User: How does a nanobody grip a site where greasy helical side chains sit among charged residues and a polar tail? The target is a HicA family toxin of a type II toxin-antitoxin system, from unclassified Actinomycetes.

Target: MKRRDLIHKLIRAAKLIDGSAIGIDTRGKHDKLLYKDLRVPIPRHHEISVGTTRAIFQAFEGHFGKDWWRND

Starting nanobody: EVQLVESGGGLVQPGGSLRLSCTASGMISSINIMGWYRQAPGNQRELAATIGPRGITKYADSVKGRFTISRDKNTVYLQMNSLKPEDTAVYYCHLLQLGRRGDLADYWGQGTQVTVSS

Expert: It has to cover nonpolar surface without leaving polar groups buried and unpaired. All structures and outcomes here are computed rather than measured, so experiments might tell a different story.

At the start, the binder's CDR1 loop reaches from the target's Ala13, Leu16 and Ile17 to its C-terminal tail. CDR2 meets target Leu16 and Ile17, while CDR3 follows the helix from Lys9 to Leu16.

User: Binder Gly102 makes a backbone hydrogen bond to target Arg12, and binder Leu104 rests on Arg12 and Leu16. What does G102M+L104F do?

Expert: This candidate ranks far worse than the start, and the model cannot place it reliably. Added bulk may disturb CDR3, though neither swap can be blamed separately.

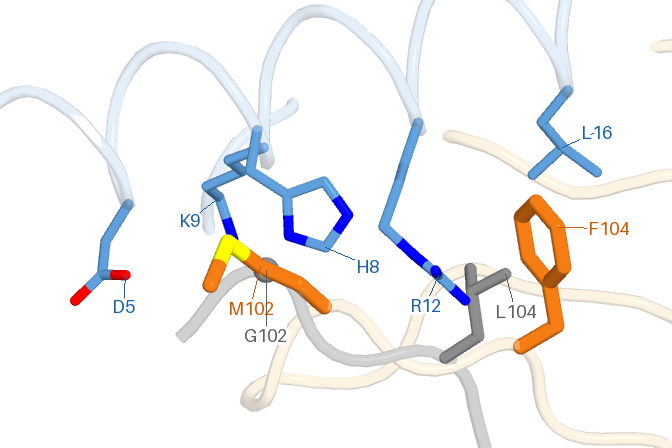
G102M+L104F near target Arg12 and Leu16, with old side chains in gray, new ones in orange and target residues in blue. Only one of the repeated predictions is pictured each time, with dashes for its possible hydrogen bonds; the text goes by what most predictions agree on, which may be fewer bonds.

User: And R100W? Binder Arg100 touches target Asn71 and hydrogen-bonds to Lys9 through its backbone.

Expert: Predicted binding is about the same, so the start remains the working design. Tryptophan keeps the Lys9 bond and reaches target Phe57 and Trp69, but some packing on target Leu16 and Trp68 disappears elsewhere. These changes may cancel out.

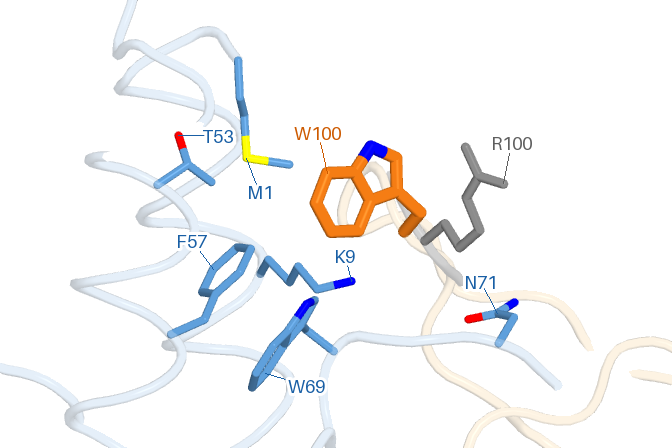
R100W with target Lys9, Phe57, Trp69 and Asn71.

User: Binder Leu96 touches target Leu16. Binder Leu98 lies against Lys9, Arg12, Ala13 and Trp68, with a backbone hydrogen bond to Asn71. How does L96R+L98P fare?

Expert: It brings a large predicted loss, with no dependable docking arrangement. Arginine puts charge beside a nonpolar patch, while proline restricts the backbone and removes its amide hydrogen. Either could be responsible.

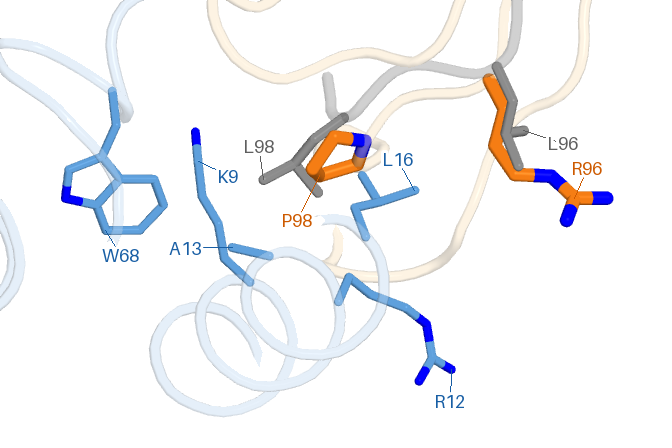
L96R+L98P facing target Lys9, Arg12, Ala13, Leu16 and Trp68.

User: What about G99Q+G102I? Binder Gly99 grazes target Lys9 and Asn71, and Gly102 has its bond to target Arg12.

Expert: By the model, this candidate is much less likely to bind, and its placement is uncertain. The loop may need the compactness or flexibility of at least one of these glycines.

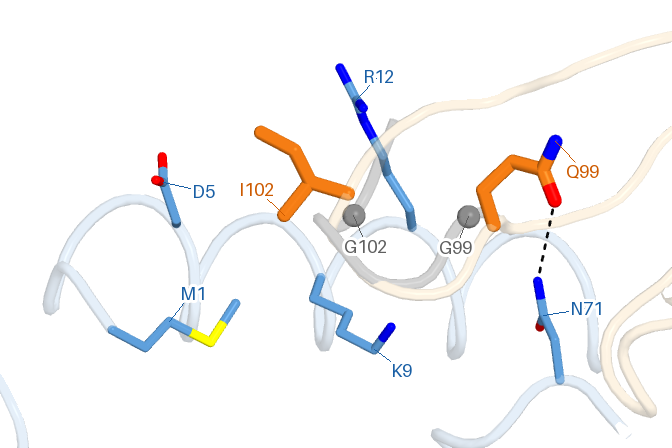
G99Q+G102I near target Lys9, Arg12 and Asn71.

User: R100K+D103L changes binder Arg100, beside target Lys9 and Asn71, and binder Asp103, which only brushes Arg12. What happens?

Expert: The modelled interaction gets weaker. Lys100 makes backbone hydrogen bonds to target Lys9 and Asn71, and Leu103 stays peripheral. Binder Leu98 loses its Asn71 bond and Trp68 contact, which may contribute.

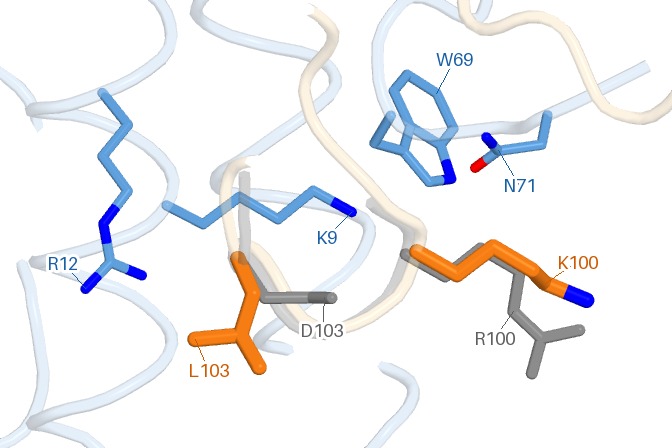
R100K+D103L with target Lys9, Arg12 and Asn71.

User: Binder Ser29 sits at the edge of target Trp68, Arg70 and Asn71. How does S29N rank?

Expert: It ranks worse. Asn29 settles against Asn71, but binder Ile28 loses its backbone pairing with target Asp72, and binder Ile31 and Pro53 leave Ala13 and Leu16, respectively. A local contact seems to come at the expense of the wider fit.

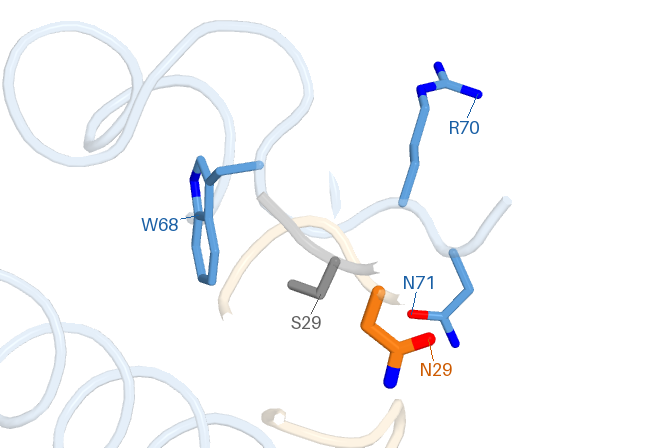
S29N beside target Trp68, Arg70 and Asn71.

User: And S30K+I33V? Binder Ser30 hardly reaches target Trp68 and Arg70, while binder Ile33 rests on Leu16.

Expert: The pair is predicted to improve binding and becomes the working design. Lys30 lies along target Asp67, Trp68, Asn71 and Asp72, and its backbone hydrogen-bonds to that of Arg70. Val33 keeps the Leu16 contact. Elsewhere, binder Gly99 gains a backbone bond to target Lys9, while binder Arg54 and Leu98 lose hydrogen bonds. A long, positive side chain plausibly suits the acidic tail, but its effect cannot be separated from valine's.

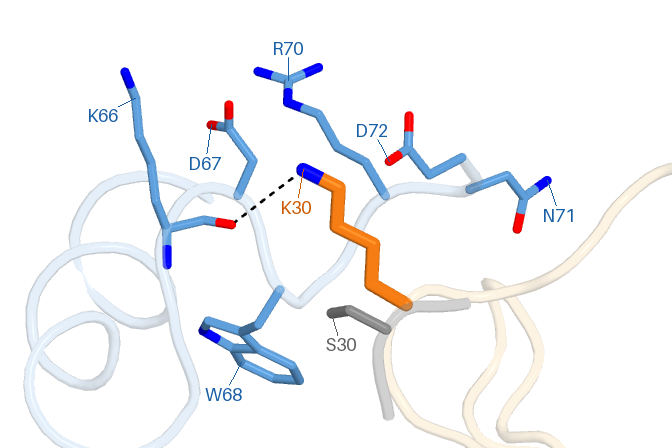
S30K with target Asp67, Trp68, Arg70, Asn71 and Asp72.

User: Binder Ile31 nestles among target Ala13, Leu16, Ile17 and Trp68, and binder Leu98 now covers Lys9, Arg12 and Ala13. What comes of I31W+L98S?

Expert: A large predicted loss, with no trustworthy bound structure. Tryptophan may overfill one hydrophobic spot, while serine may leave the other poorly covered.

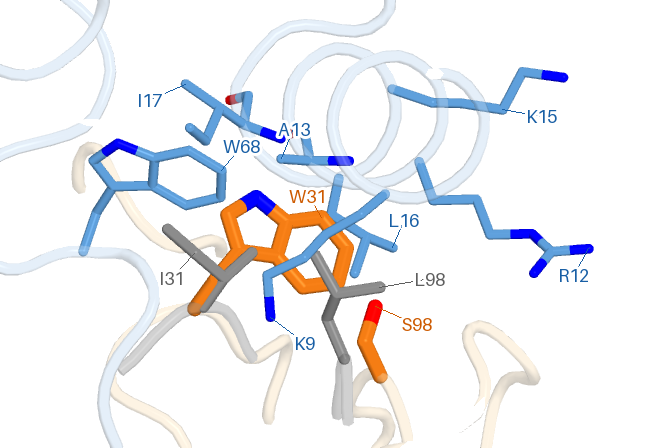
I31W+L98S laid onto the earlier design's pose, near target Ala13, Leu16, Ile17 and Trp68.

User: Binder Ile56 leans on target Asp18. What does I56L do?

Expert: It ranks better and joins the working design. Leu56 still touches Asp18, so the contacts do not explain the gain. Moving the side chain's branch away from the backbone may ease the fit.

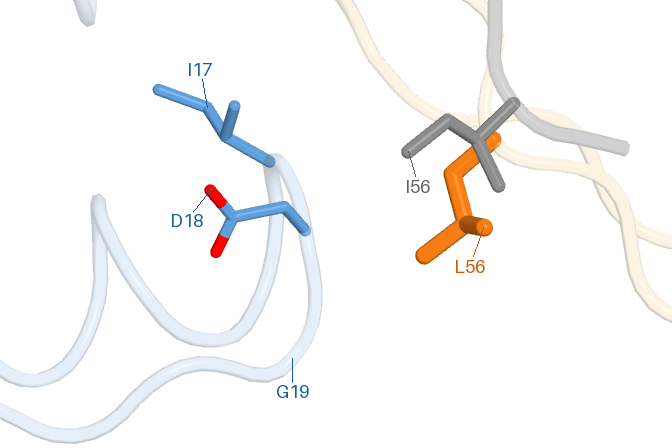
I56L near target Ile17, Asp18 and Gly19.

User: How about R54L+D106P? Binder Arg54 contacts target Ile17, and binder Asp106 has no consistent partner on the target.

Expert: The modelled interaction gets stronger, and both swaps carry forward. Leu54 stays on Ile17, and Pro106 makes no lasting target contact. Leucine may better match its nonpolar neighbour, and proline may steady CDR3, but their shares are unknown.

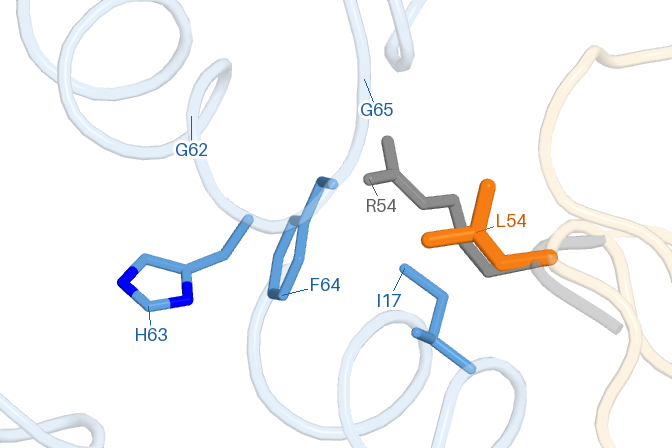
R54L with target Ile17, His63 and Phe64.

User: What if L98F alone changes the binder's contact with target Lys9, Arg12 and Ala13?

Expert: That swap is predicted to impair binding. Phe98 keeps those partners and adds target Leu16 and Trp68, yet binder Lys30 leaves Asp72, Ile31 leaves Ile17, and Gly99 loses its Lys9 bond. The ring may push neighbouring binder residues out of position, so touching more need not mean fitting better.

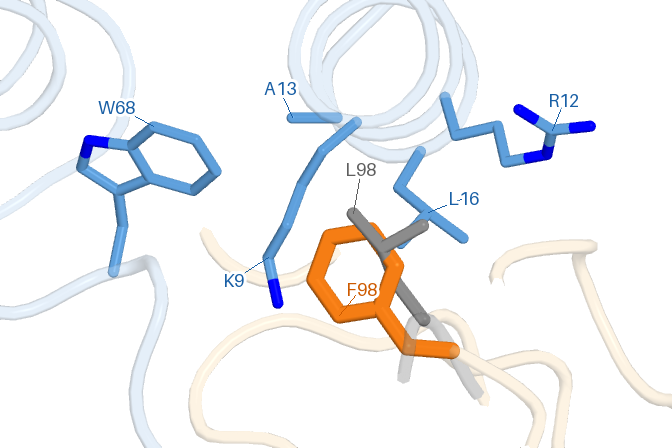
L98F among target Lys9, Arg12, Ala13, Leu16 and Trp68.

User: P53I+L98V changes that same leucine and binder Pro53, which rests on target Ile17. What is the result?

Expert: It ranks far worse. Ile53 retains Ile17, Val98 trades target Ala13 for Leu16, and the binder's framework Asn74 loses a hydrogen bond to target Asp72. Shorter reach at 98 or lost rigidity at 53 could explain it.

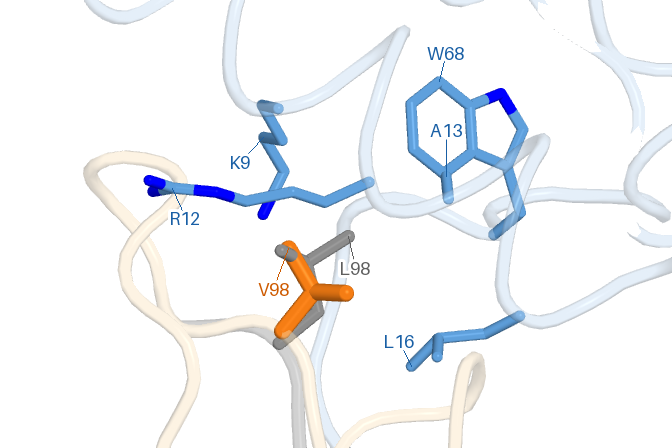
L98V facing target Lys9, Arg12, Ala13 and Leu16.

User: And I31V, where the binder meets target Ala13, Leu16, Ile17 and Trp68?

Expert: The prediction is essentially unchanged, so Ile31 stays. Valine reaches the same partners, suggesting that a slightly smaller branched hydrophobe is enough.

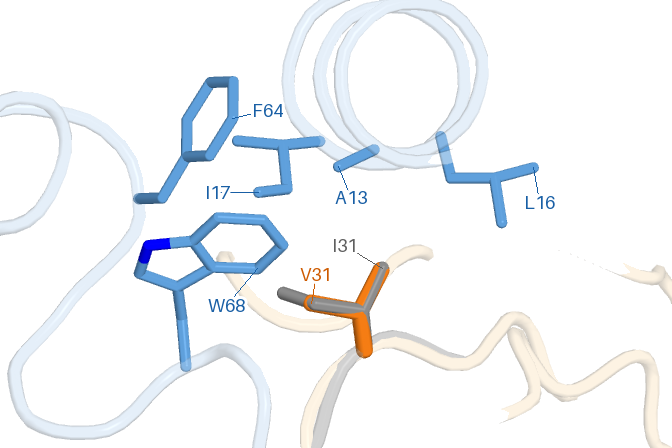
I31V amid target Ala13, Leu16, Ile17 and Trp68.

User: I31K+G52P alters that same binder isoleucine, plus binder Gly52, which skims target Leu16. How does it do?

Expert: The model finds it much less likely to bind and offers no reliable orientation. Burying lysine's charge among hydrophobes is probably costly, and proline could also distort CDR2.

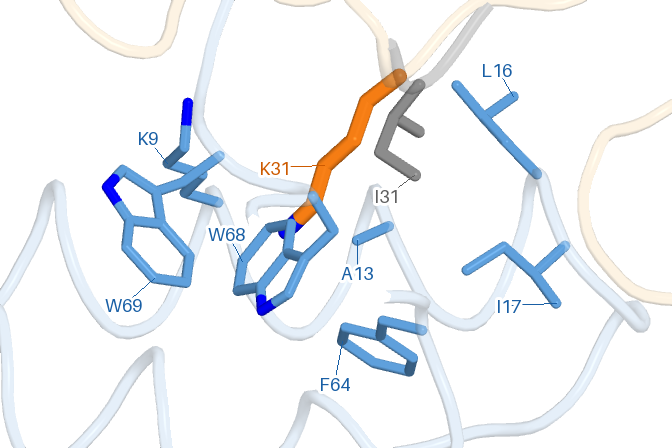
I31K laid onto the earlier design's pose, with target Ala13, Leu16, Ile17 and Trp68.

User: Binder Lys30 now touches target Trp68, Asn71 and Asp72 and pairs with Arg70's backbone. Binder Gly102 still bonds to Arg12. What about K30E+G102D?

Expert: The predicted loss is large, and no convincing complex emerges. Both swaps add negative charge near acidic parts of the target, so repulsion is plausible, as is a cost from replacing glycine.

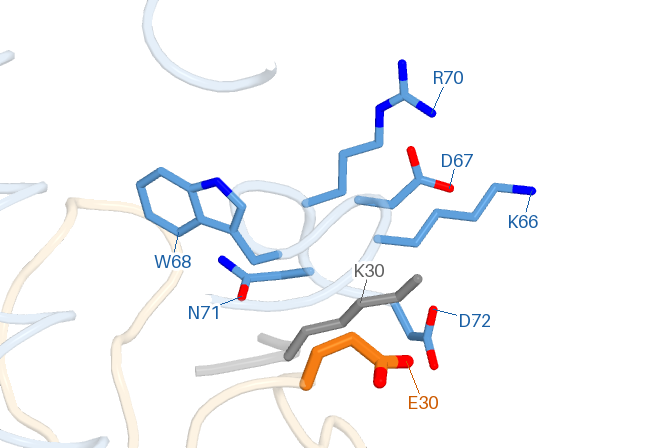
K30E near target Asp67, Trp68, Arg70 and Asp72.

User: Binder Arg101 makes only glancing contact with target Met1 and Asp5. What does R101F change?

Expert: It ranks about level with the working design and is not kept. Phe101 is just as marginal, probably burying too little surface to matter.

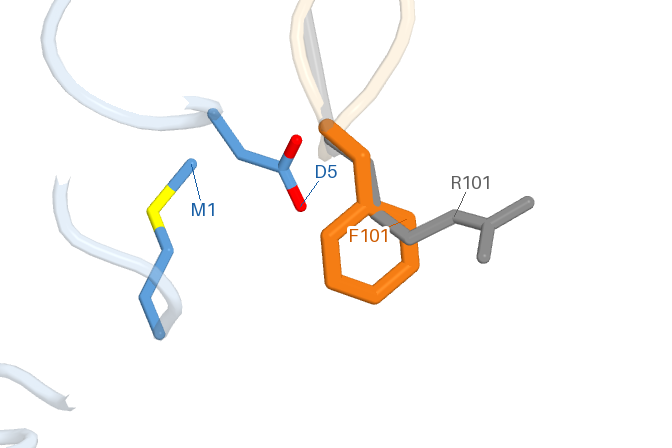
R101F beside target Met1 and Asp5.

User: And I31V+R100N? Binder Ile31 occupies its hydrophobic patch, while binder Arg100 now only brushes target Met1 and Lys9.

Expert: Modelled binding holds steady, and the working design stays as it is. Val31 preserves the packing, and Asn100 lightly touches target Met1, Lys9 and Trp69. Position 100 appears tolerant of quite different side chains.

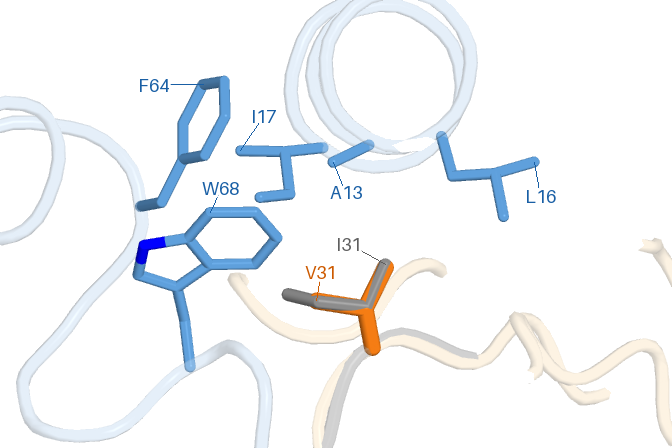
I31V with target Ala13, Leu16, Ile17, Phe64 and Trp68.

User: What does G102E do by itself, at the binder glycine that hydrogen-bonds to target Arg12?

Expert: The modelled interaction gets much weaker. Glu102 keeps that backbone bond and touches target His8, but sits close to the likewise negative Asp5, and binder Gly99 loses its Lys9 bond. Repulsion may contribute. Candidates with uncharged methionine or isoleucine here also rank far worse, albeit alongside other swaps, so a need for glycine's size or flexibility is the broader inference.

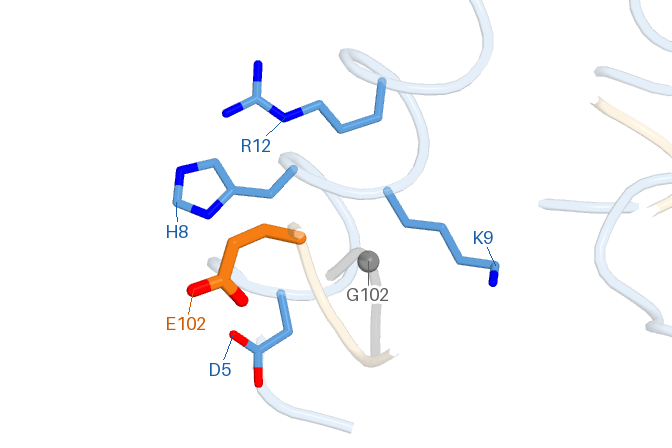
G102E near target Asp5, His8, Lys9 and Arg12.

User: How does K30R+R101Y compare? Binder Lys30 lies along the target's tail from Trp68 to Asp72, and binder Arg101 grazes Met1 and Asp5.

Expert: There is no clear predicted gain or loss, so neither swap is adopted. Arg30 keeps the Arg70 backbone pairing, forms a salt bridge with target Asp72 and hydrogen-bonds to Lys66's backbone. Tyr101 rests on target Asp5. Binder Asn74 loses its Asp72 bond, which may offset these additions.

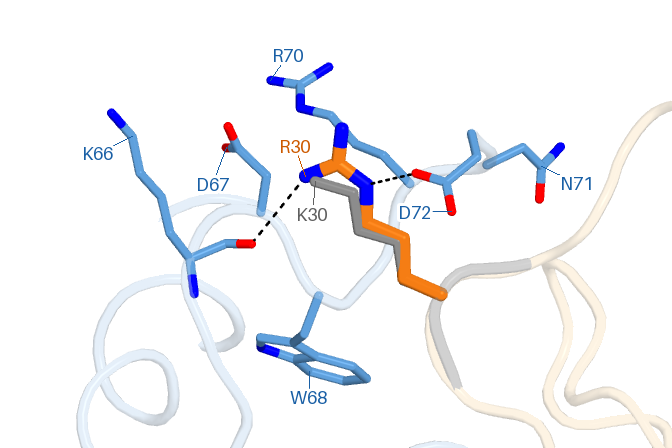
K30R with target Lys66, Asp67, Trp68, Arg70 and Asp72.

User: Which design comes out best overall?

Expert: The one carrying S30K+I33V+R54L+I56L+D106P. It ranks far better than the start, and the model is confident in its interface.

Final nanobody: EVQLVESGGGLVQPGGSLRLSCTASGMISKINVMGWYRQAPGNQRELAATIGPLGLTKYADSVKGRFTISRDKNTVYLQMNSLKPEDTAVYYCHLLQLGRRGDLAPYWGQGTQVTVSS

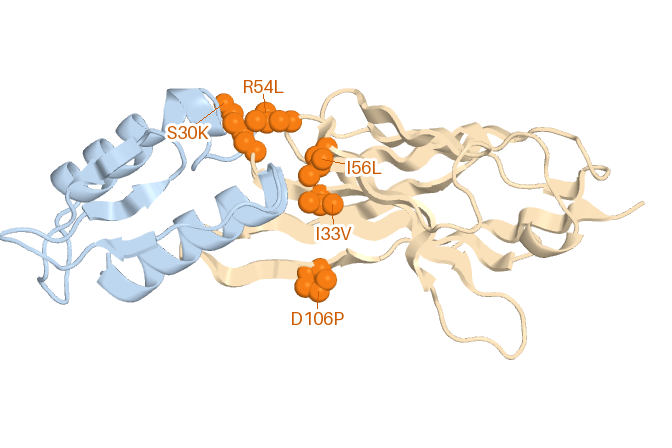
The whole final complex, with the target in pale blue, the binder in pale orange and side chains that differ from the start as orange spheres.

User: What does this target want from a binder?

Expert: The predictions favor moderately sized aliphatic side chains against the target helix from Lys9 to Ile17. Binder position 31 takes isoleucine or valine, and leucine at 98 outranks phenylalanine. Binder Val33, Pro53 and Leu54 cover target Leu16 and Ile17, though none is tested alone. Binder Leu104 rests on Arg12, and leucine is preferred to isoleucine at 56, beside target Asp18.

Along the target's tail, they favor lysine or arginine at binder position 30, serine over asparagine at 29, and backbone pairing from binder 28 and 30 to target Asp72 and Arg70. In CDR3, they favor keeping Gly102 and, less certainly, Gly99, whose backbones bond to target Arg12 and Lys9. Binder positions 100 and 101 allow variety with little predicted benefit.

The model argues against an acidic residue at 102 and an aromatic ring at 98. Paired swaps also caution against bulk or charge at 31, negative charge at 30, arginine at 96, and a shorter side chain or proline at 98.